Researcher: The target is small ubiquitin-related modifier from Mesangiospermae: MEKRGVRLQQQNRVPENCVDRSKNMSANDEDKKPAGDHINLKVKGQDGNEVFFRIKRSTQLKKLMNAYCDRQSVEINSIAFLFDGRRLRAEQTPDELEMEEGDEIDAMLHQTGGGIGF

The starting nanobody binder is: QVQLVESGGGLVQPGGSLRLSCAASGFTFSNYVMGWFRQDPGKEREFVAALDSGTGITAYADSVKGRFTISRDNAKNTLYLQMNNPKPEDTAVYYCARGVYDYDDDIWVIDNYWGQGTQVTVSS

In silico complex, binder last:
């Protein structure tokens, strides 16, 4: 059973004619407004897998980090995310870091346990 | 089992048109974000366009806006990419991909379910 939580969308709305979640009509937004509200980013793991994200430039990167870790079935504390060789912090945003379309974030495992015996 | 099978690639002249298809199976198509990506040999894969199959919301890379149109047919579980006025720089292997909309965080996440791709070559 896939948990998208969006089953409500199909059940509670009349999607064919009211696809106006299409904020998008007006949101043909994406075609008519300055391209800058959203950004496509790539997260690349050490194993070479890639996950692509489209997020708002004002979104805290914690949300991207959580989504990545959820898809990889790992804990967020076990992953260091790097941009331009610098470690990202969860509260930072693409705007604050001046990220550009298509930028790449590296996801690297910490040494698990950090040398902790217990 | 998730399967994505791309088709429709081939040789096209600049200024012509070509339509790519992606037949999807193994999931409820209308619950997902679907995307097109492309890759030249020796380069990294790049985003082309994506669409939320349920809502019809689209996004495009700047390099293809106004020329390419992403669409779908939910009854056939098929994603399309209409490529109008292609240019030589559009030459690449094109891949179909599945992603999700994370409603709580307002994020599209496109994972690595990819087919083998379909080659598009735009003659100069």
């Amino acid at each position: 059973m896939e948990k998208r939580g969006v089953r409500l969308q199909q059940q509670n709305r009349v999607p064919e004619n009211c696809v106006d979640r299409s904020k998008n009509m007006s949101a043909n937004d994406e075609d008519k407004k300055p391209a800058g509200d959203h950004i496509n980013l790539k997260v690349k793991g050490q194993d070479g897998n890639e996950v692509f994200f489209r997020i708002k430039r004002s979104t805290q990167l914690k949300k991207l980090m959580n989504a990545y870790c959820d898809r990889q079935s790992v804990e967020i504390n076990s992953i260091a995310f790097l941009f331009d060789g610098r470690r990202l912090r969860a509260e930072q945003t693409p705007d604050e870091l001046e990220m550009e379309e298509g930028d790449e974030i590296d996801a690297m495992l910490h040494q698990t346990g950090g040398g902790i015996g217990f | 089992q998730v399967q994505l099978v791309e088709s429709g690639g081939g040789l096209v002249q600049p200024g012509g048109s070509l339509r790519l298809s992606c037949a999807a199976s193994g999931f409820t198509f209308s619950n997902y974000v679907m995307g097109w990506f492309r890759q030249d040999p020796g380069k990294e894969r790049e985003f082309v366009a994506a669409l939320d199959s349920g809502t019809g919301i689209t996004a495009y890379a700047d390099s293809v806006k106004g020329r390419f149109t992403i669409s779908r047919d939910n009854a056939k579980n098929t994603l399309y990419l209409q490529m109008n006025n292609p240019k030589p720089e559009d030459t690449a292997v094109y891949y179909c991909a599945r992603g999700v909309y994370d409603y709580d965080d307002d994020i599209w996440v496109i994972d690595n379910y990819w087919g083998q791709g379909t080659q598009v070559t735009v003659s100069s």

Modeller: Every structure and binding outcome here comes from prediction, not measurement.

Researcher: In the binder, Ser30 has no steady contact, Asn31 grazes target Arg4, and Asp111 salt-bridges target Arg71. Is the S30E, N31T, D111T mutant predicted to bind more tightly than the starting design?

Modeller: No; predicted binding is weaker. Glu30 and Thr31 make no lasting contact, while Thr111 still rests against target Arg71. The lost charge pairing is the likeliest cost.

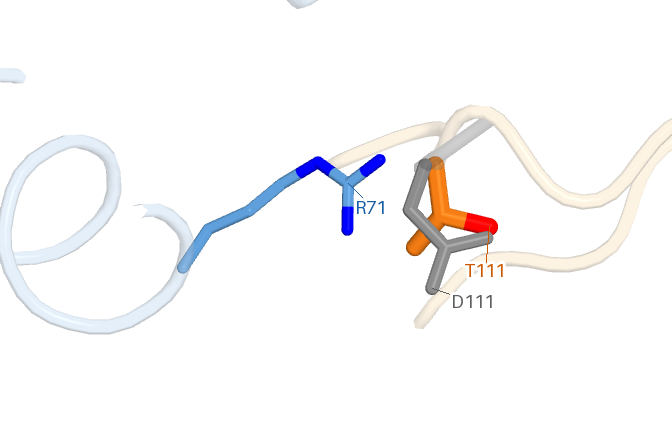
D111T beside target Arg71, with the old binder overlaid on the new pose (old side chain gray, new orange, target residues blue). These views use one predicted model apiece and draw its polar contacts as dashes; the text counts only contacts that most of the models share.

Researcher: Binder Thr58 has no steady partner, Asp105 salt-bridges target Lys63, and Asn112 brushes target Asn49 and Glu50. Is T58H, D105Y, N112H expected to bind worse?

Modeller: Yes, far worse in prediction. No reliable pose emerges, so blaming the missing salt bridge is conjecture.

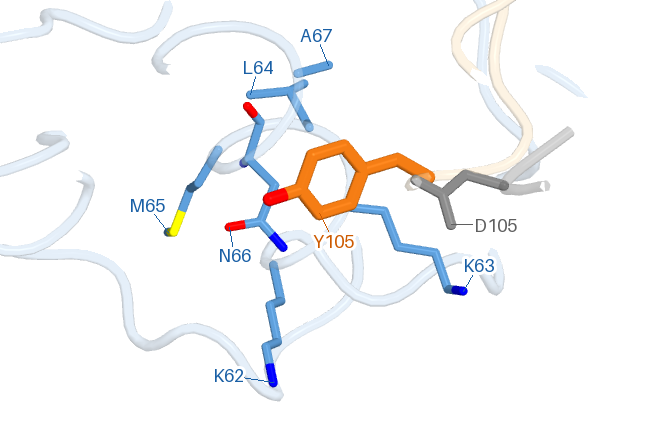
D105Y, laid onto the earlier pose, near target Lys63 and Ala67.

Researcher: Binder Tyr101 skims target Arg4, and Asp106 skims target Arg54 and Lys56. Is Y101W, D106A modelled as tighter or looser?

Modeller: Much looser, as modelled. Its placement is uncertain, and those faint contacts don't explain the drop.

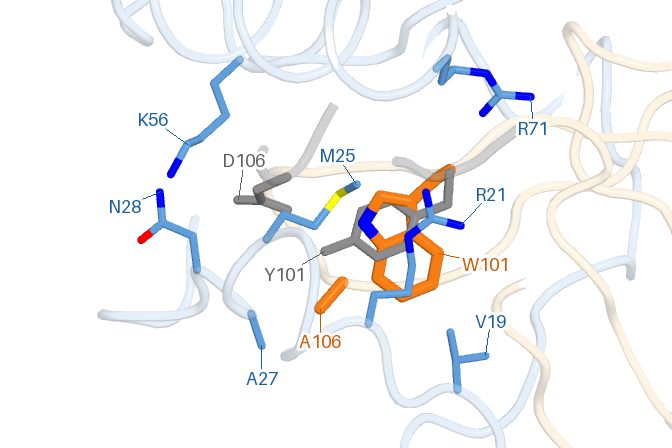
Y101W and D106A, with target residues including Arg21, Lys56 and Arg71.

Researcher: Binder Tyr103 only brushes target Arg21, and Thr58 has no regular contact. What happens to predicted binding with T58S, Y103H?

Modeller: It probably improves, and this mutant becomes the running best. The pose shifts, but neither new residue steadily touches the target, leaving the gain unexplained.

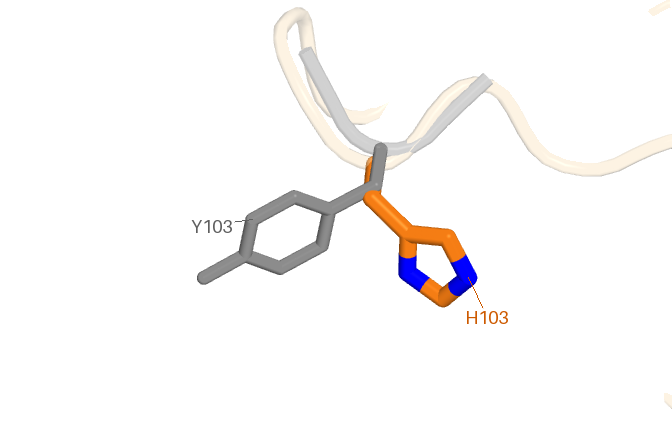
Y103H, with the old binder overlaid on the new pose and no target residue close enough to draw.

Researcher: In the binder's CDR3 loop, Val100 grazes target Arg71, and Ile110 shares a backbone hydrogen bond with target Phe52. Does V100T, I110F strengthen predicted binding?

Modeller: Yes, the predicted gain is large, and both replacements are kept. Thr100 still hardly touches. Phe110 retains the backbone bond and, along with binder Trp114, now packs against target Phe52. Covering that aromatic side chain plausibly outweighs the framework salt bridges lost to target Lys44 and Glu50, though neither replacement is isolated.

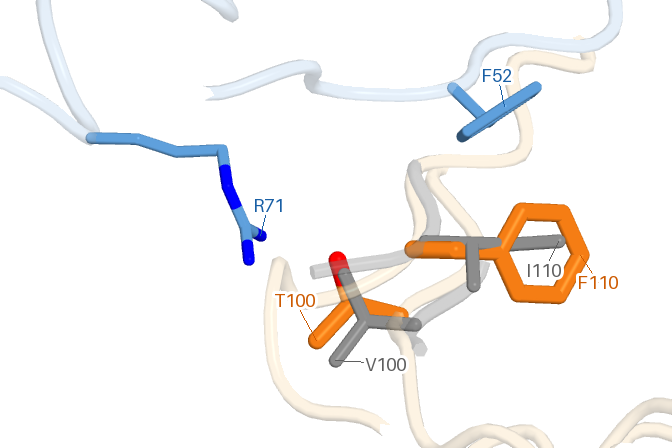
I110F and V100T with target Phe52 and Arg71.

Researcher: Binder Ala59 lies against target Arg54, and Ile107 against target Ile55 and Lys63. Is A59N, I107S predicted to bind more tightly than the running best?

Modeller: No; computed binding is far weaker, with a different pose. Asn59 still meets target Arg54, but Ser107 keeps only target Ile55. Small, polar serine probably fills the space between the target's strand and helix poorly.

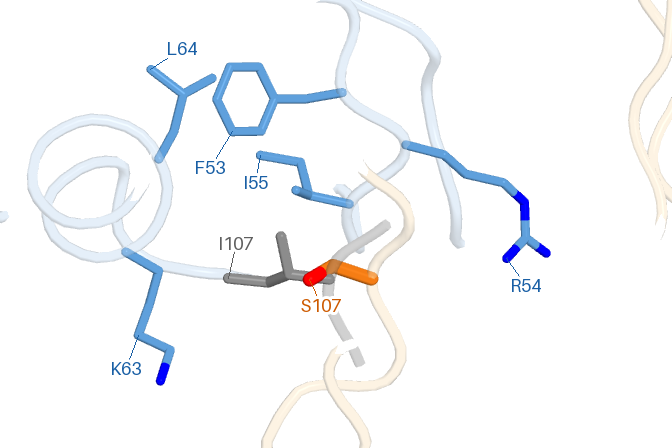
I107S among target Phe53, Ile55 and Lys63.

Researcher: Binder Asp106 hydrogen-bonds target His38 and contacts target Lys56, while Ile107 spans target Ile55 and Lys63. Is D106I, I107L expected to bind worse?

Modeller: Yes, it is predicted to be much worse. Leu107 keeps its neighbours and adds target Phe53, but Ile106 makes only glancing contacts, and binder Phe110 stops packing against target Phe52. Losing aspartate's polar anchoring may matter, as may leucine's different branching.

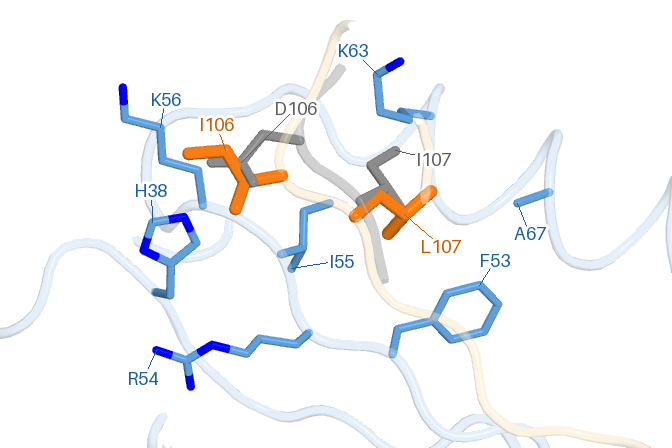
I107L and D106I near target His38, Phe53, Ile55 and Lys56.

Researcher: Binder Asp105 and Asp111 pair with target Lys63 and Arg71, and Ile107 contacts target Ile55 and Lys63. Is D105N, I107S, D111W tighter or looser in prediction?

Modeller: Far looser in prediction, without a trustworthy pose. Removing two salt bridges and a hydrophobic contact together is presumably too much.

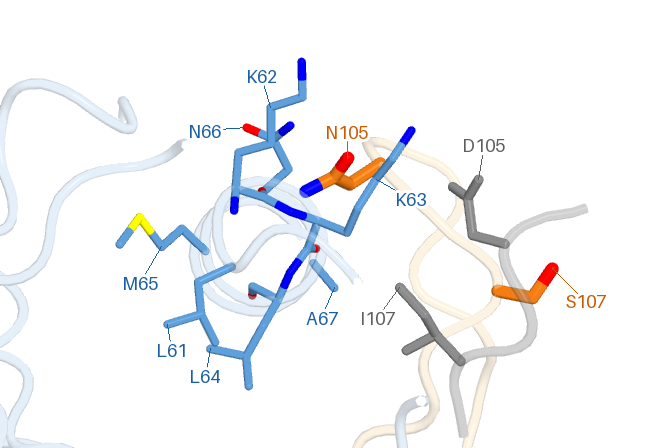
I107S and D105N, laid onto the earlier pose, near target Lys63 and Leu64.

Researcher: Binder Phe110 holds target Phe52, while Asn112 hydrogen-bonds target Asn49 and touches target Glu50. What happens to modelled binding with F110N, N112D?

Modeller: It probably deteriorates sharply. Asn110 keeps the backbone pairing and adds hydrogen bonds. Asp112 bridges to target Arg71, but binder Asp111 and Val109 lose their bridge and packing there. The new polar contacts seem poor compensation for these and the aromatic ring.

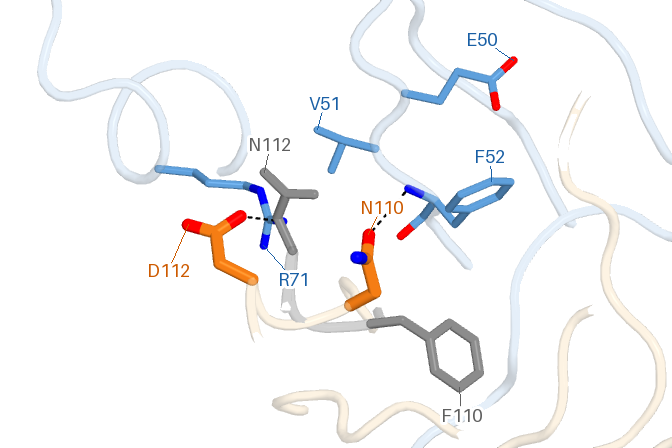
F110N and N112D near target Phe52 and Arg71, with the old binder overlaid on the new pose.

Researcher: Binder Phe110 sits against target Phe52, and Asp111 pairs with target Arg71. Does F110Y, D111E strengthen computed binding?

Modeller: No, computed binding gets much weaker. Both interactions survive, and Glu111 adds packing on target Val51 and Arg71, though binder Asp106 slips off target Lys56. The contacts hardly explain this; perhaps the added hydroxyl or longer acid displaces the loop.

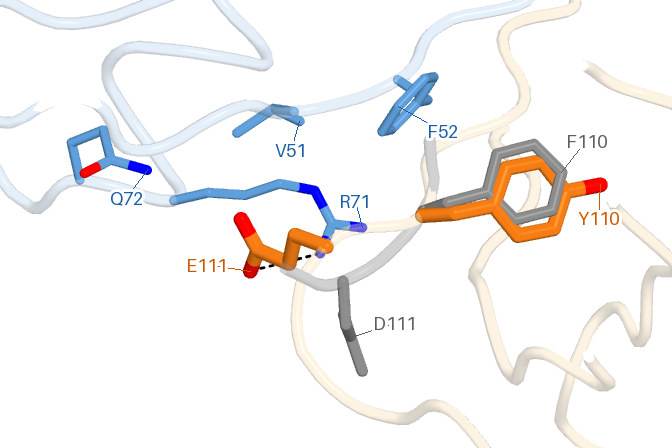
F110Y and D111E beside target Val51, Phe52 and Arg71.

Researcher: Binder Asp105, Asp106 and Ile107 together engage target His38, Ile55, Lys56 and Lys63. Is D105S, D106E, I107Q expected to bind more tightly?

Modeller: No; predicted binding is far weaker. Glu106 gains a salt bridge to target Lys56, and Gln107 hydrogen-bonds the backbone of target Lys63. That apparently cannot offset losing the charge at binder position 105 and the hydrophobic side chain at 107.

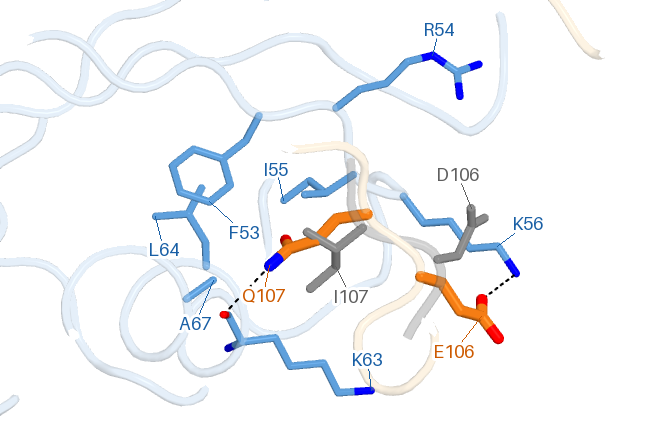
I107Q and D106E near target Ile55, Lys56 and Lys63.

Researcher: Binder Trp108 packs against target Arg54 and pairs with its backbone, while Asp106 and Asn112 hydrogen-bond target His38 and Asn49. Is D106G, W108F, N112D modelled as a worse binder?

Modeller: Yes, far worse as modelled. Phe108 preserves tryptophan's contacts, but Gly106 and Asp112 hold nothing steadily. Lost hydrogen bonds and glycine's flexibility could both contribute.

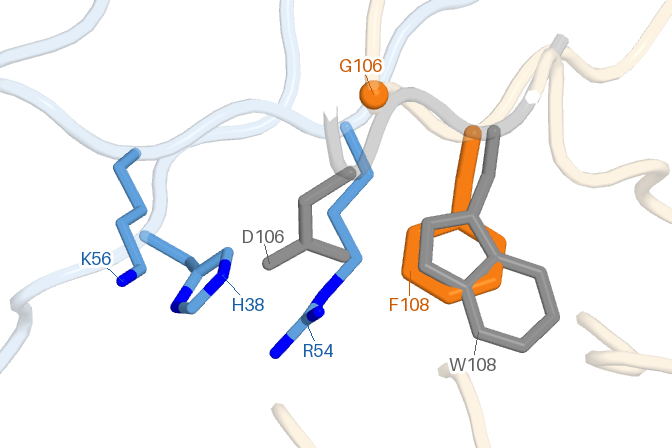
W108F and D106G with target His38, Arg54 and Lys56.

Researcher: Binder Gly54 has no steady contact, Val109 touches target Phe53 and Arg71, and Asn112 meets target Asn49 and Glu50. Is G54N, V109M, N112E predicted tighter or looser?

Modeller: Tighter in prediction, making it the running best. Binder Asn54 stays unengaged. Met109 additionally reaches target Val51 and Ala67, and Glu112 joins Asp111 in bridging target Arg71. Binder Ile107 gains target Phe53, although Phe110 loses its packing on target Phe52. Fuller filling of the strand–helix groove and a second acid may share the credit.

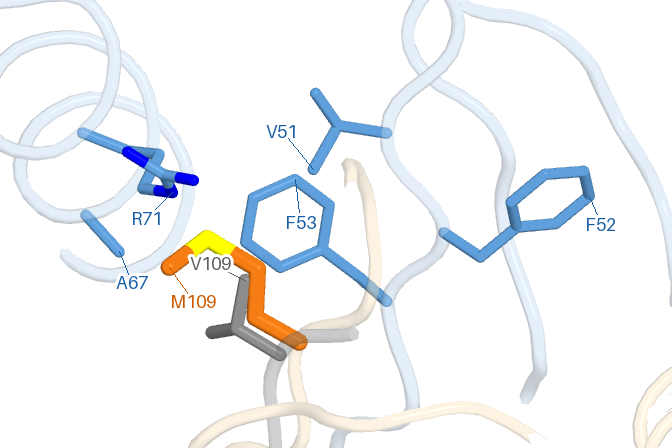
V109M among target Val51, Phe53, Ala67 and Arg71.

Researcher: Binder Asp106 contacts target His38 and Lys56, and Glu112 now pairs with target Arg71. What happens to predicted binding with D106T, E112Y?

Modeller: It probably falls steeply. Thr106 turns to target Lys63, whose salt bridge passes from binder Asp105 to Asp102 and Asp104. Tyr112 touches target Arg71 without pairing charges. Removing both acids seems to unsettle the loop.

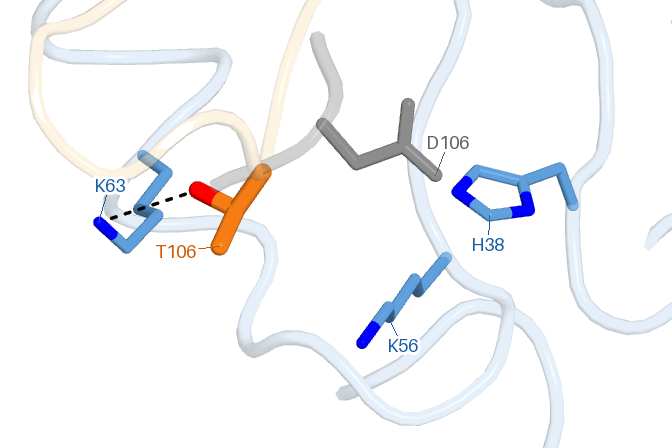
D106T with target His38, Lys56 and Lys63.

Researcher: Binder Asp105 bridges to target Lys63, and Trp108 lies along target Arg54. Does D105K, W108F strengthen modelled binding?

Modeller: No, modelled binding weakens greatly. Phe108 keeps its contacts, but Lys105 puts a positive charge against target Lys63, and binder Met109 loses target Ala67. Charge reversal is the likelier cause, though the smaller ring may contribute.

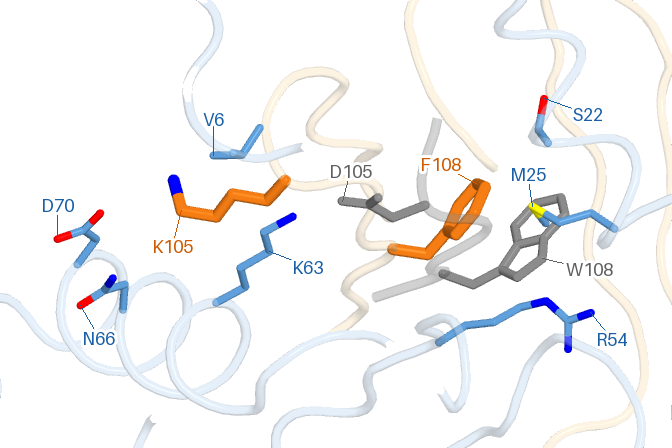
W108F and D105K near target Arg54 and Lys63, with the old binder overlaid on the new pose.

Researcher: Binder Ile107 contacts target Phe53, Ile55 and Lys63, the last also paired with binder Asp105. Is D105E, I107D computed to bind more tightly?

Modeller: No; computed binding is far weaker, with no dependable pose. Glu105 retains the charge, so suspicion falls mainly on placing aspartate among hydrophobic side chains.

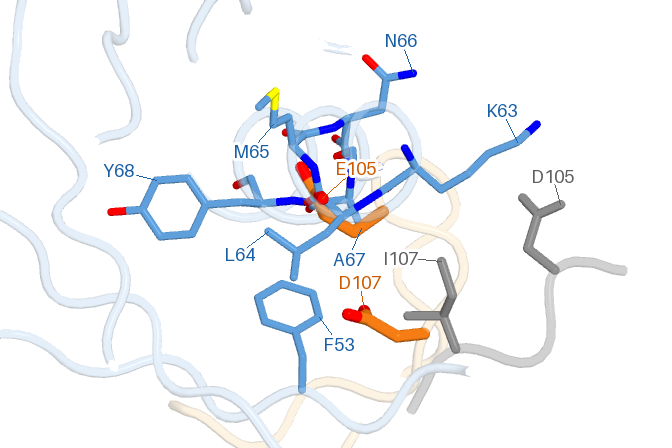
I107D and D105E, laid onto the earlier pose, near target Phe53, Lys63 and Leu64.

Researcher: Binder Ala59 touches target Arg54, and Phe110 pairs backbones with target Phe52. Is A59S, F110R expected to bind worse?

Modeller: Yes, much worse in prediction, despite new hydrogen bonds from Ser59 to target Asn40 and Arg54. Arg110 keeps the backbone pairing but approaches target Arg71, suggesting repulsion, and some framework packing on target Phe52 and Arg54 disappears.

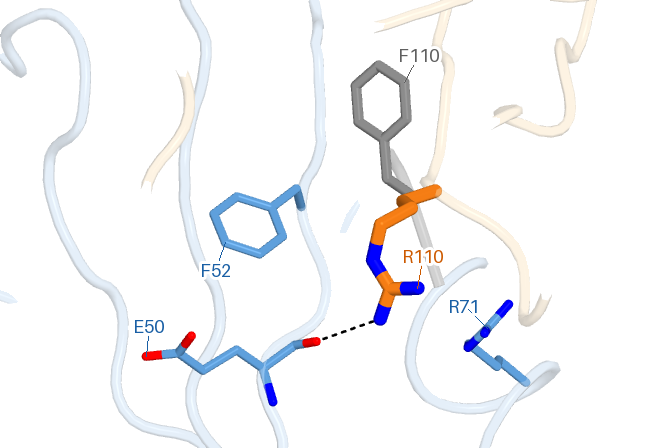
F110R near target Glu50, Phe52 and Arg71, with the old binder overlaid on the new pose.

Researcher: Binder Asp105 pairs with target Lys63, and Ile107 nestles between that lysine and target Phe53 and Ile55. Is D105W, I107W modelled as tighter or looser?

Modeller: Far looser, as modelled. Trp105 forfeits the salt bridge and merely grazes target His38, which loses its hydrogen bond with binder Asp106. Trp107 meets target Ile55 and Ala67. The bulky rings may push the loop out of position.

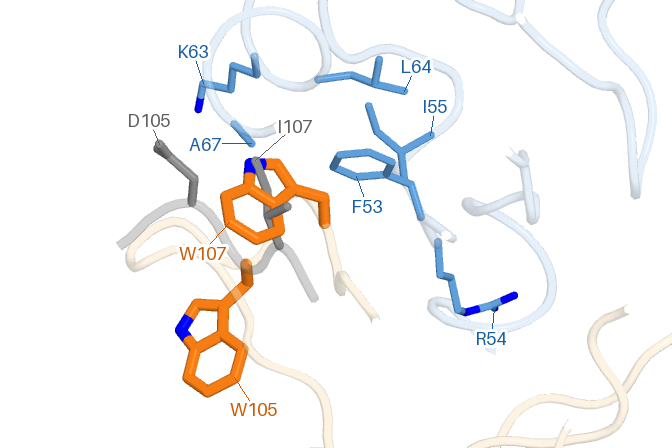
I107W and D105W near target Ile55, Lys63 and Ala67.

Researcher: Which design is best overall?

Modeller: The one carrying G54N, T58S, V100T, Y103H, V109M, I110F and N112E. It has a confidently modelled interface and is predicted to bind far better than the start: QVQLVESGGGLVQPGGSLRLSCAASGFTFSNYVMGWFRQDPGKEREFVAALDSNTGISAYADSVKGRFTISRDNAKNTLYLQMNNPKPEDTAVYYCARGTYDHDDDIWMFDEYWGQGTQVTVSS

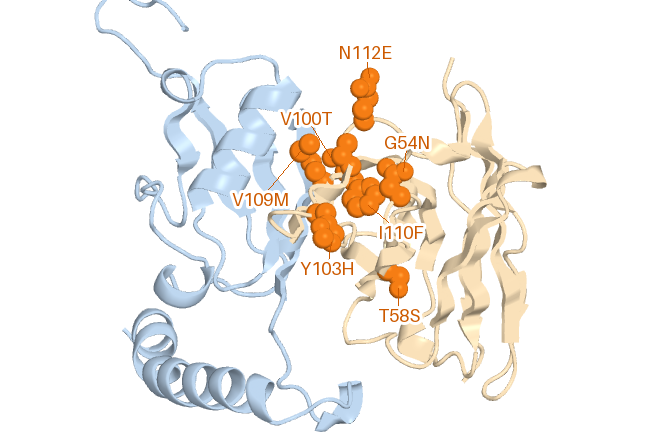
The final complex, with the target pale blue, the binder pale orange and side chains changed from the start as orange spheres.

Researcher: What does this target want from a binder?

Modeller: The predictions favor a CDR3 whose positions 108 and 110 pair backbones with target Arg54 and Phe52, carrying tryptophan and phenylalanine respectively. Binder Ile107 and Met109 supply hydrophobic packing between the target's strand and helix, while framework Phe37 and Trp114 cover target Phe52. Acids surround this core: binder Asp105 for target Lys63, Asp106 for target His38 and Lys56, and Asp111 and Glu112 for target Arg71.

They disfavor removing those acids, polar or oversized residues at binder position 107, and positive charge at 105 or 110. Even conservative replacements here can fare badly, though every mutant combines changes, so each positional preference remains an inference.